The starting design is a 94-residue minibinder set against a TonB C-terminal domain-containing protein from a candidate division NC10 bacterium. All structures and binding effects here come from computation, and none has been measured.

Target sequence: MGRAVFMCCCVLLAVAPQAARAQSYQQNSDGLVSVTAKKVVDPQGVAFDVCAQLMRQERVGALQVRLNLWKASGGLVRQLSSVLHPEIAIPVCQRIQVPPETGYFGRWEVARFHFLREHAPHRAGRLANAG

Starting design: GYISIKELRKKMKELGISKRIARDVILASKEDAEEGIKDPIDIHFMLENGTILKVIEDFQEPNKVKLTFILIDKNGKQTEKTYYVDLSEEDEEE

Backbone model:
């Protein structure tokens, strides 16, 4: 019985947690708007930087971007939303804080984003072009 | 009880929330009601001068929502006000 024991080795497979997605980039189905969301961790806690940009000049209302935070097991932990007014020249961004009482979440996603509806459904930009 | 959308607009104006942002708050809540959202949502808005508005939306019943307004100025000072709103009341718009 003289087996030398290495205590060392251990290190290697530091389980990098399956990296929660650091960022997301999406466009809506007709390519009018793009959305980027990025998880940020700082001494104040966890936040998301949510940005949106119009990909072509169009008269639009406010854009609602919803994020879902999930347990690794799949249960919904929290829903966050950002309301933005995107422009074509540069992305418009907002940092949104995760409430400290939310607790741990294992993954997150941009669940949906869409322009807030003001009136009856518009046709091919007709109401938007009243100017 | 529950206040109307018209009364809520007055309250938001008293909080220093612009007409544009107030409209966005109302539209977002109406849309979430139509979607049948049940769980609370933290909705974030950026006001002029860097003040952050967070609205915690918590539906009590269909079209009846508890809205908690949290305003955080650039110095970190917070103001919190809660209203119970009946979204099925007449829209003040025209």
């Amino acid at each position: 019985m003289g087996r030398a024991v290495f205590m060392c080795c251990c290190v290697l497979l530091a389980v990098a947690p399956q990296a929660a997605r650091a960022q997301s980039y999406q466009q809506n189905s007709d390519g009018l708007v793009s959305v980027t969301a990025k998880k940020v961790v700082d001494p104040q806690g966890v936040a998301f930087d949510v940005c949106a940009q119009l990909m072509r000049q169009e008269r639009v209302g406010a854009l609602q971007v919803r994020l879902n935070l999930w347990k690794a097991s799949g249960g919904l932990v929290r829903q966050l939303s950002s309301v933005l007014h995107p422009e074509i020249a540069i992305p418009v961004c907002q940092r949104i804080q995760v409430p400290p009482e939310t607790g741990y979440f294992g993954r997150w996603e941009v669940a949906r984003f869409h322009f807030l509806r003001e009136h009856a459904p518009h046709r091919a930009g007709r109401l938007a072009n009243a100017g | 009880g529950y206040i109307s959308i018209k009364e809520l607009r007055k309250k938001m104006k008293e909080l220093g929330i612009s007409k544009r942002i107030a409209r966005d708050v109302i539209l977002a809540s109406k849309e979430d009601a139509e979607e049948g959202i049940k769980d609370p949502i933290d909705i974030h808005f950026m006001l002029e001068n860097g003040t952050i508005l967070k609205v915690i939306e918590d539906f009590q019943e269909p079209n009846k929502v508890k809205l908690t307004f949290i305003l955080i100025d650039k110095n970190g000072k917070q103001t919190e006000k809660t209203y119970y709103v009946d979204l099925s009341e007449e829209d003040e718009e025209e």

The binder's first strand, Ile41 to Phe45, pairs with the target strand running from Gln79 to Val83, and binder Asp42 adds a salt bridge to target Arg78. The binder's second helix lies alongside. Its Arg20 and Asp24 meet target His85, its Leu27 and Ala28 rest on target Leu116, and its Glu31 bonds to target His114. Further along, binder Asp32, Glu34 and Glu35 face a basic patch of target Arg66, Arg112 and Arg117.

## Round 1: A28L/D32A/E34A

With A28L/D32A/E34A installed, the design is predicted to be an inferior binder. Binder Leu28 keeps the contact with target Leu116 and reaches Gln64, but the new alanines give up Asp32's bonds to target Gln64 and Arg66 and Glu34's salt bridge to Arg117. Binder Asp24 also slips off target Val83 and His85. Lost charge pairing and crowding are both plausible causes, and the starting design stays.

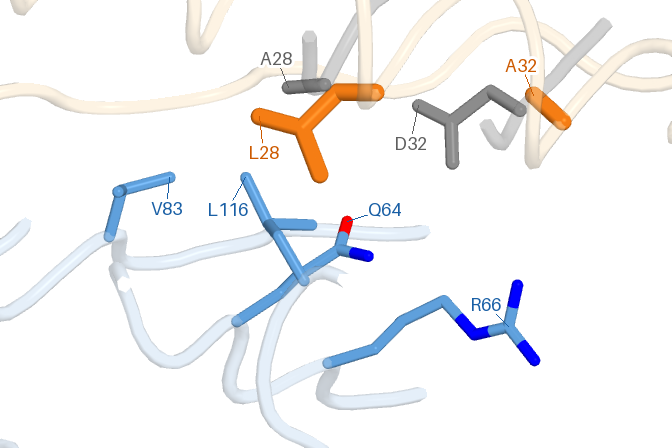
A28L and D32A near target Gln64, Arg66 and Leu116, with old side chains gray, new ones orange and target residues blue. Only one of the repeated predictions is pictured each time, with dashes for its possible hydrogen bonds; the text counts only contacts that most of the models share.

## Round 2: H44N

Swap in H44N and the binder ends up stronger in the prediction. Like the histidine, binder Asn44 hydrogen-bonds with target Ser81, Val83 and Gln94, largely through its backbone, and packs against Ile96. The only addition is elsewhere, between binder Arg23 and target Glu118, so the local contacts don't explain the gain. This becomes the running best.

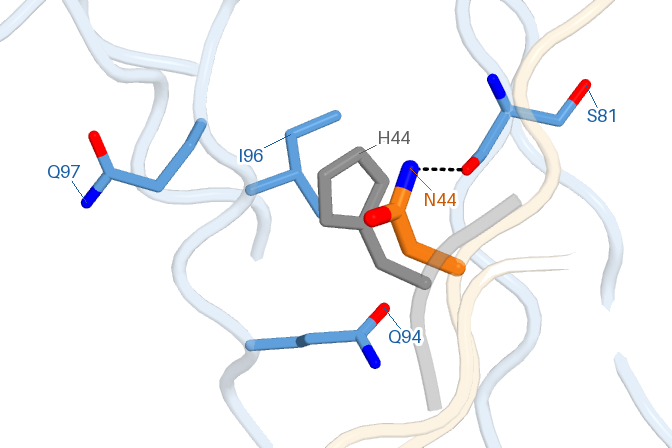
H44N beside target Ser81, Gln94 and Ile96.

## Round 3: I52K/L71M

My guess from the modelling is that I52K/L71M leaves binding about unchanged. These positions, on the binder's second and third strands, have no lasting contact with the target before or after. Binder Asp32 drops its hydrogen bond to target Gln64 at no evident cost. Neither mutation is kept.

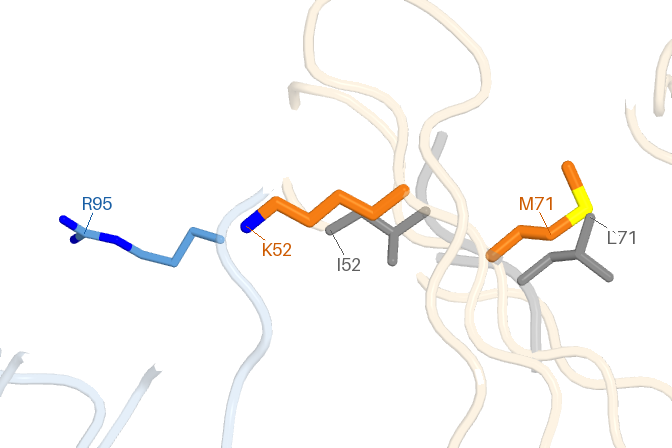
I52K and L71M, shown with target Arg95.

## Round 4: M46Q

Here's my read on M46Q: probably no real difference in predicted affinity. Binder Met46, on the pairing strand, lies against target Gln94, whereas the similarly sized but polar glutamine only grazes Cys93 and Gln94. The binder's helix also sheds contacts with target Val83 and Glu118. Methionine stays.

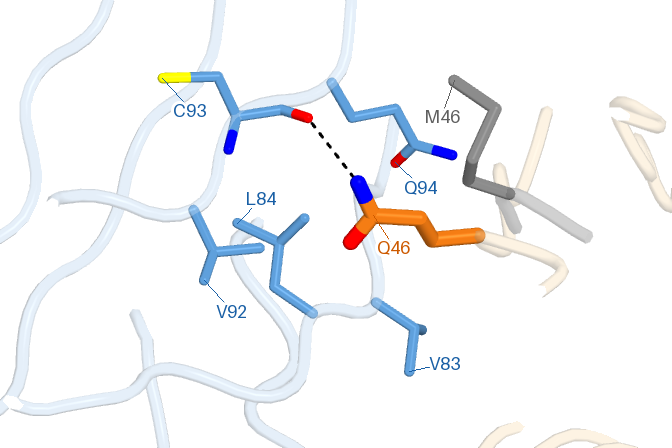
M46Q near target Cys93 and Gln94.

## Round 5: M46I

If M46I is introduced, binding to the target is expected to weaken. Binder Ile46 leans on target Gln94 as methionine does, so the contacts offer no explanation. A side chain branched close to the backbone may fit less well here than a long, flexible one. The mutation is dropped.

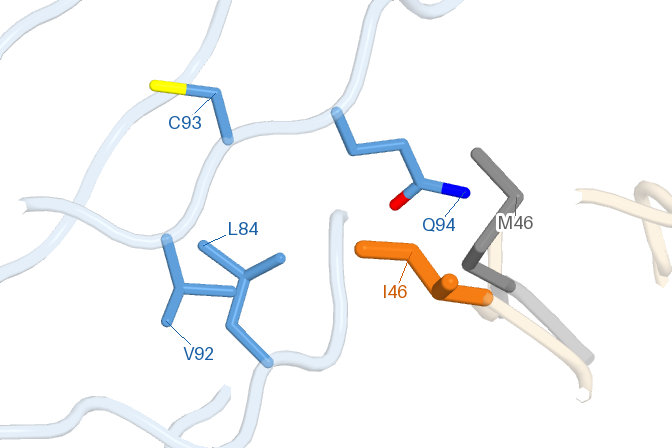
M46I near target Val92, Cys93 and Gln94.

## Round 6: E31Y/N44H/N63D

With E31Y/N44H/N63D installed, the model predicts a superior binder. Binder Glu31 had been bonding to target His114 and the Arg117 backbone and touching Leu116. Tyr31 instead packs against His114 and hydrogen-bonds to Arg112, a natural use of a ring with a polar tip. The restored binder His44 keeps the strand pairing but lacks the bond to target Gln94, and Asp63 sits in a binder loop clear of the target. Binder Arg20 also gains a hydrogen bond to target His85.

Tyrosine is my likeliest explanation, though it isn't tested alone. All three mutations enter the running best.

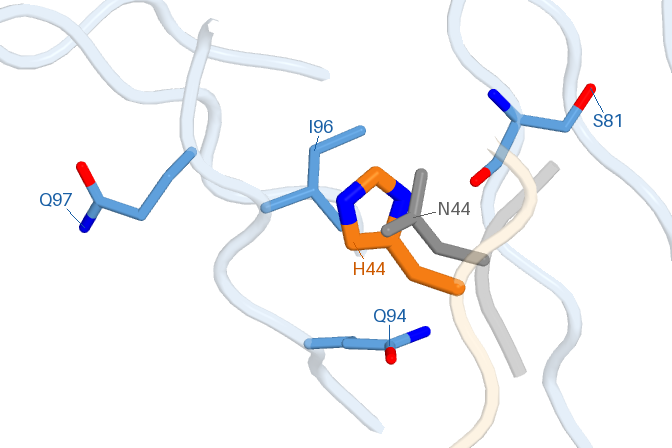
N44H beside target Ser81, Gln94 and Ile96.

## Round 7: A28G/Y31M/E35I

Swap in A28G/Y31M/E35I and the predicted binding ends up far weaker, with no reliable placement on the target. Previously, binder Ala28 rested on target Leu116, Tyr31 engaged His114 and Arg112, and Glu35 paired with Arg112. Removing a methyl, a ring and a charge from one helix face may leave too little to anchor it, but I can't divide the blame. All are discarded.

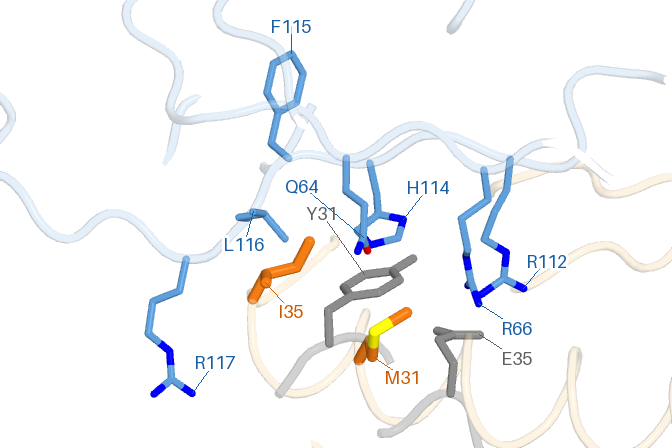
Y31M and E35I, shown with target Arg66, Arg112, His114 and Leu116.

## Round 8: A28K

My guess is that A28K weakens binding, as the calculation has it. Like leucine earlier, binder Lys28 touches target Gln64 as well as Leu116. Meanwhile binder Asp32 loses its hydrogen bond to Gln64, and His44 loses one to the target's Ser81 backbone. I infer that a long side chain crowds the place where the helix meets the target's sheet. Alanine stays.

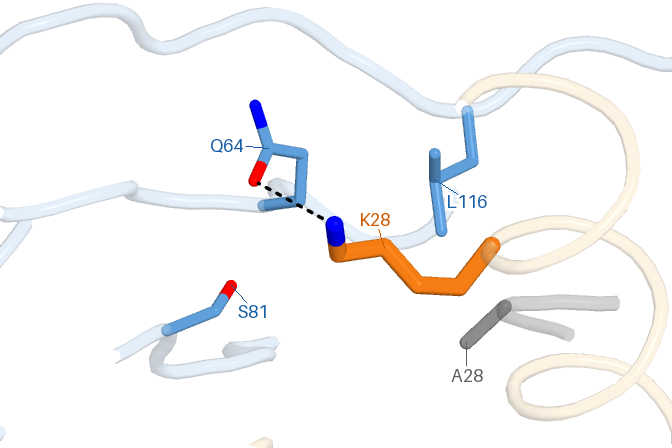
A28K near target Gln64 and Leu116.

## Round 9: I21N/I41W/D42A

Here's my read on I21N/I41W/D42A: probably a large loss in computed affinity. Binder Asn21 merely brushes target His85, and Trp41 adds Arg66 to the Gln79 and Leu80 contacts that isoleucine made. Binder Ala42, however, loses the salt bridge to target Arg78, the backbone pairing with Gln79 and the packing on Leu80. The loop's Asp39 also lets go of target Leu76 and Gln79. This end of the strand seems to fray, and the set is rejected.

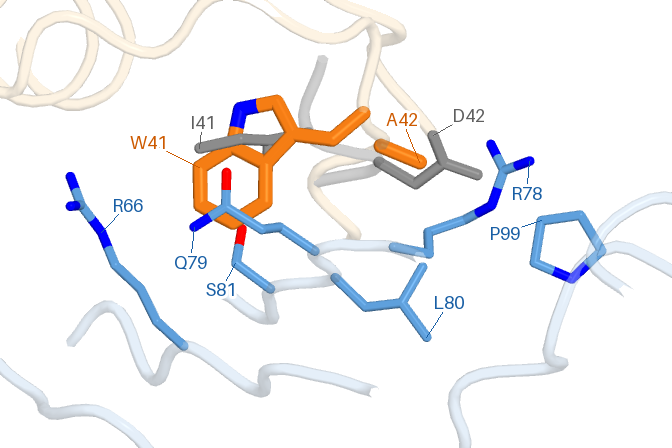
I41W and D42A near target Arg66, Arg78, Gln79 and Leu80.

## Round 10: E35D/D39E/M46F

If E35D/D39E/M46F is introduced, modelled binding weakens. Binder Asp35 pairs with target Arg66 as well as Arg112, and Phe46 extends from Gln94 to Ile96. But binder Glu39 only skims target Gln79, where aspartate packed on Leu76 and made a backbone hydrogen bond to Gln79. Binder Ile41 also leaves target Leu80. The loosened loop may outweigh the added contacts, and the running best stands.

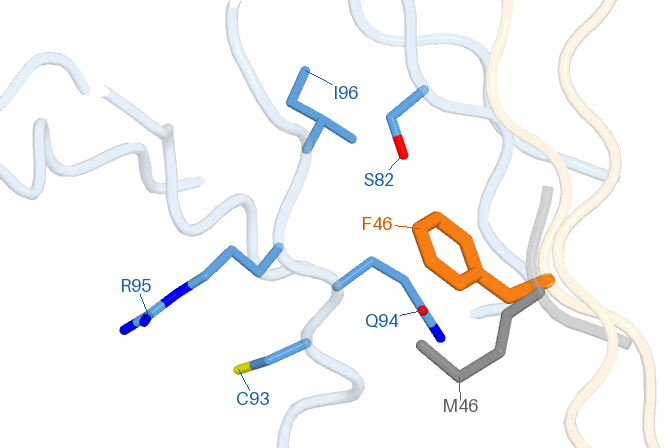
M46F near target Gln94 and Ile96.

## Round 11: L27W/I43L/F45S

With L27W/I43L/F45S installed, the design is computed to be a far inferior binder. Binder Trp27 retains target Leu116 and Arg117 but loses Glu118, and Leu43 sits on Ser81 as isoleucine did. Binder Ser45 gives up phenylalanine's packing on target Val83, and the Asp39 loop detaches. I suspect the missing ring, which leaves a hydrophobic spot uncovered, though the other mutations may contribute. Nothing is carried forward.

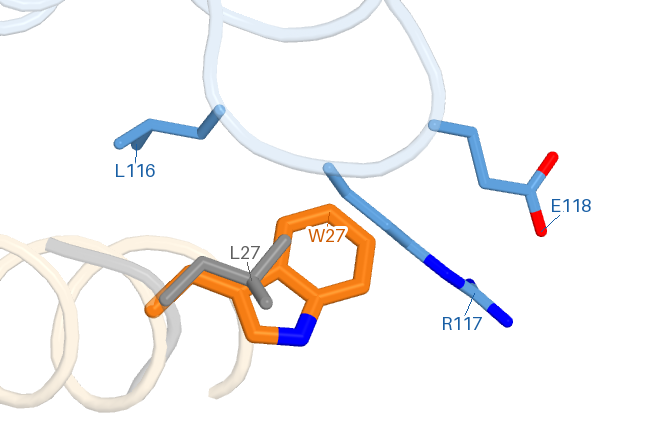
L27W beside target Leu116, Arg117 and Glu118.

## Round 12: I41L/D42V/H44M

Swap in I41L/D42V/H44M and the binder ends up much weaker by prediction. Binder Leu41 spreads onto target Arg66 and Ser81, and Met44 preserves the backbone pairing and the Ile96 contact. Binder Val42 repeats alanine's losses at target Arg78, Gln79 and Leu80, and the Asp39 loop again comes away. That recurrence points toward the missing aspartate. The set is dropped.

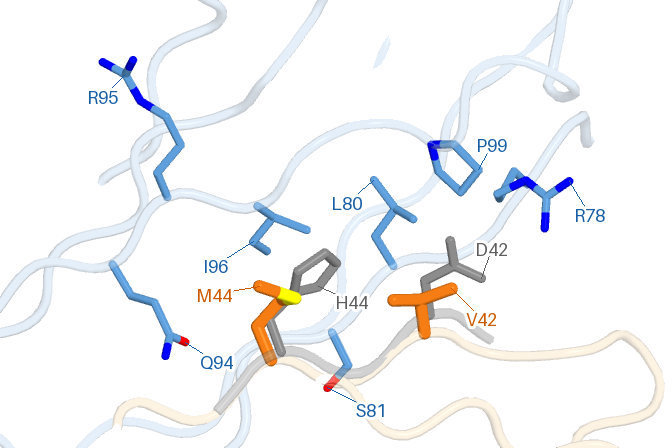
H44M and D42V near target Arg78, Leu80, Ser81 and Ile96.

## Round 13: L27Y/K30M

My guess, going by the prediction, is that L27Y/K30M leaves binding much as it is. Binder Tyr27 covers the same target residues as leucine, Leu116, Arg117 and Glu118, so there appears to be room for a ring. Binder Met30 reaches target His122, which lysine did not, without evident benefit. Neither is adopted.

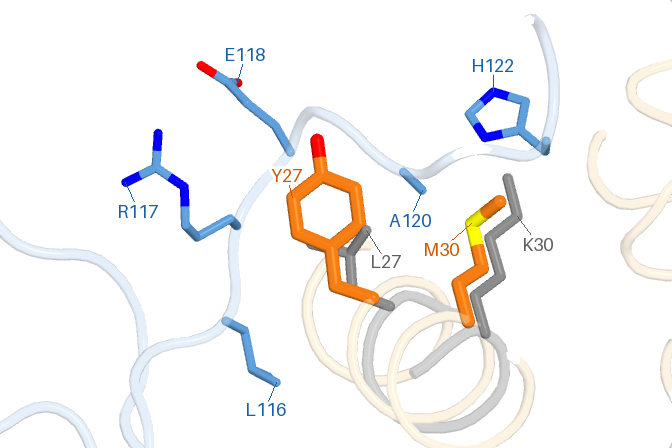
L27Y and K30M beside target Leu116, Arg117, Glu118 and His122.

## Round 14: M46Q/K81E

Here's my read on M46Q/K81E: probably no real change in modelled affinity. Binder Gln46 lies against target Gln94 as methionine does. The charge reversal is on the binder's fourth strand, where neither residue holds a target contact. Binder Arg20 loses its hydrogen bond to target His85, apparently harmlessly. The running best is unchanged.

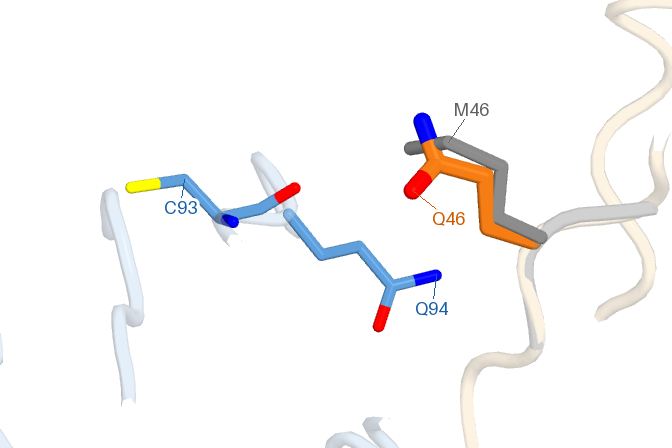
M46Q beside target Cys93 and Gln94.

## Round 15: A28G

If A28G is introduced, binding is predicted to weaken sharply. Binder Gly28 scarcely reaches target Gln64 and Leu116, whereas alanine's methyl sat against Leu116, and the bond from binder Arg20 to target His85 goes too. Glycine probably leaves a gap and makes the helix less stable. This mutation alone could account for much of round 7. With longer side chains also faring poorly, the site looks sized for alanine, which stays.

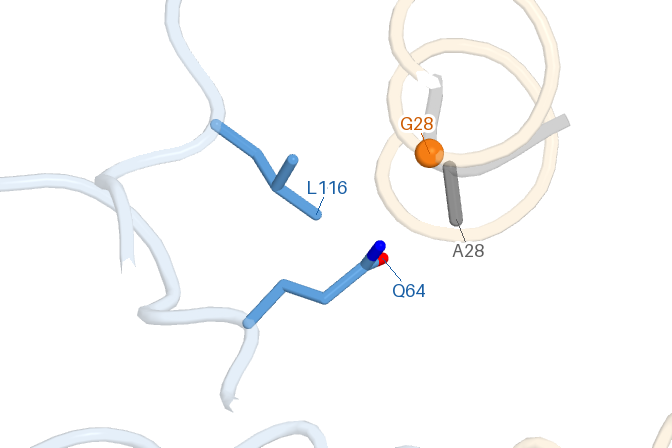
A28G near target Gln64 and Leu116.

## Round 16: D24Y/I41E

With D24Y/I41E installed, the prediction is a far inferior binder that finds no dependable pose. Binder Asp24 had packed on target Val83 and hydrogen-bonded to His85, while Ile41 lay on Gln79 and Leu80. Tyrosine may be too bulky for the first site, and glutamate puts a charge on a partly hydrophobic one. Either could be responsible, and both are discarded.

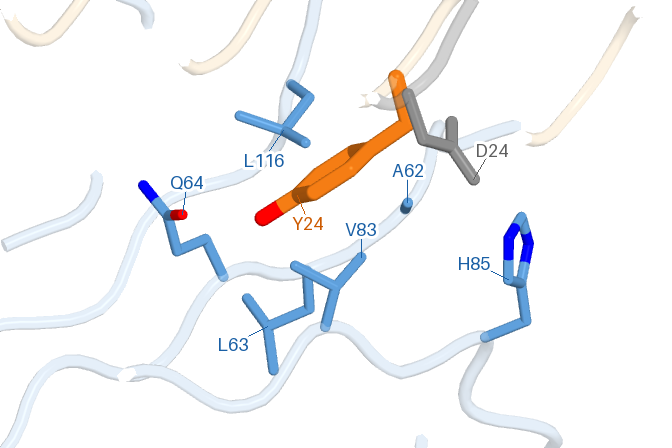
D24Y near target Val83, His85 and Leu116, with the variant laid onto the earlier design's pose.

## Round 17: M46Q/I52K

Swap in M46Q/I52K and the design ends up a stronger predicted binder. Binder Gln46 keeps the contact with target Gln94 and now hydrogen-bonds to the Cys93 backbone, a good use for an amide at a strand edge. Binder Lys52 stays clear of the target. Binder Tyr31 gains packing on target Leu116 and hydrogen bonds to the backbone of Phe115 and Arg117.

Both mutations appeared earlier in variants that made little difference, so the gain may depend on their combination or on the background, and the contacts don't reveal the role of Lys52. The pair joins the running best.

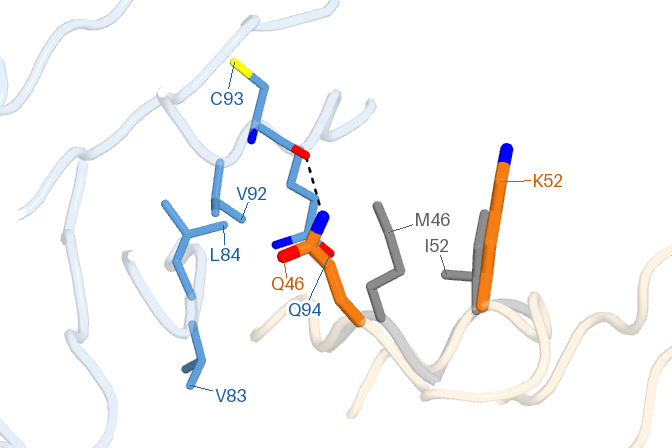
M46Q and I52K, shown with target Val92, Cys93 and Gln94.

## Round 18: I21T/D42T

My guess is that I21T/D42T weakens binding, in line with the model. Binder Thr21 gives up only a glancing touch on target His85. Binder Thr42 keeps the backbone pairing with target Ser81 but loses Arg78, Gln79 and Leu80, and Asp39 loses its bond to Gln79. New contacts with target Arg66 don't compensate. A neutral hydroxyl seems a poor substitute for the carboxylate, and the pair is rejected.

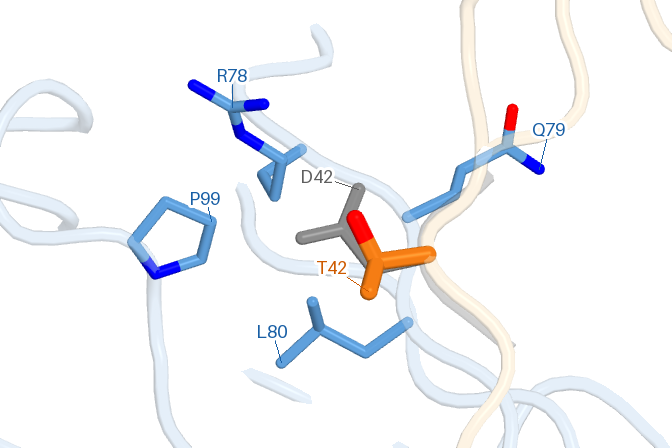
D42T near target Arg78, Gln79 and Leu80.

## What this target wants

The best design overall comes from round 17 and carries E31Y/M46Q/I52K/N63D relative to the start. It is predicted to bind far better than the starting design, with a confidently modelled interface.

Final design: GYISIKELRKKMKELGISKRIARDVILASKYDAEEGIKDPIDIHFQLENGTKLKVIEDFQEPDKVKLTFILIDKNGKQTEKTYYVDLSEEDEEE

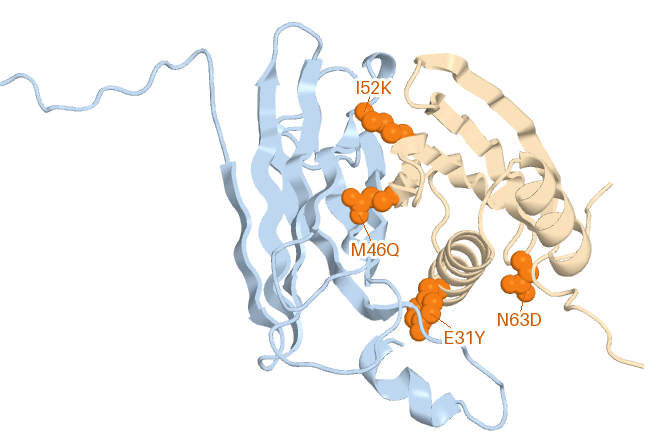
The whole final complex, with the target pale blue, the binder pale orange and side chains that differ from the start as orange spheres.

The predictions favor a binder strand paired along target Gln79 to Val83 and held at both ends. At one end, binder Asp39 and Ile41 settle against target Leu76, Gln79 and Leu80, and Asp42 pairs with Arg78. Every variant lacking that aspartate fares worse, although each carries other mutations. At the other end, binder Phe45 covers target Val83, and an unbranched Gln46 can bond to the Cys93 backbone. Between them, position 44 works largely through its backbone and accepts histidine or asparagine.

On the binder's helix, the clearest preference is for alanine at 28, against target Leu116. The favored design surrounds it with a compact Asp24 at target His85, a large hydrophobic residue at 27, Tyr31 across target His114 and Leu116, and Asp32 and Glu35 facing target Gln64, Arg66 and Arg112.

The predictions argue most directly against glycine or lysine at binder position 28 and isoleucine at 46. Less directly, they warn against removing the acids that face the target's arginines, shrinking Phe45, enlarging Asp24 or putting a charge at 41. Extra contacts do not seem to pay when the loop and strand beside target Gln79 come loose.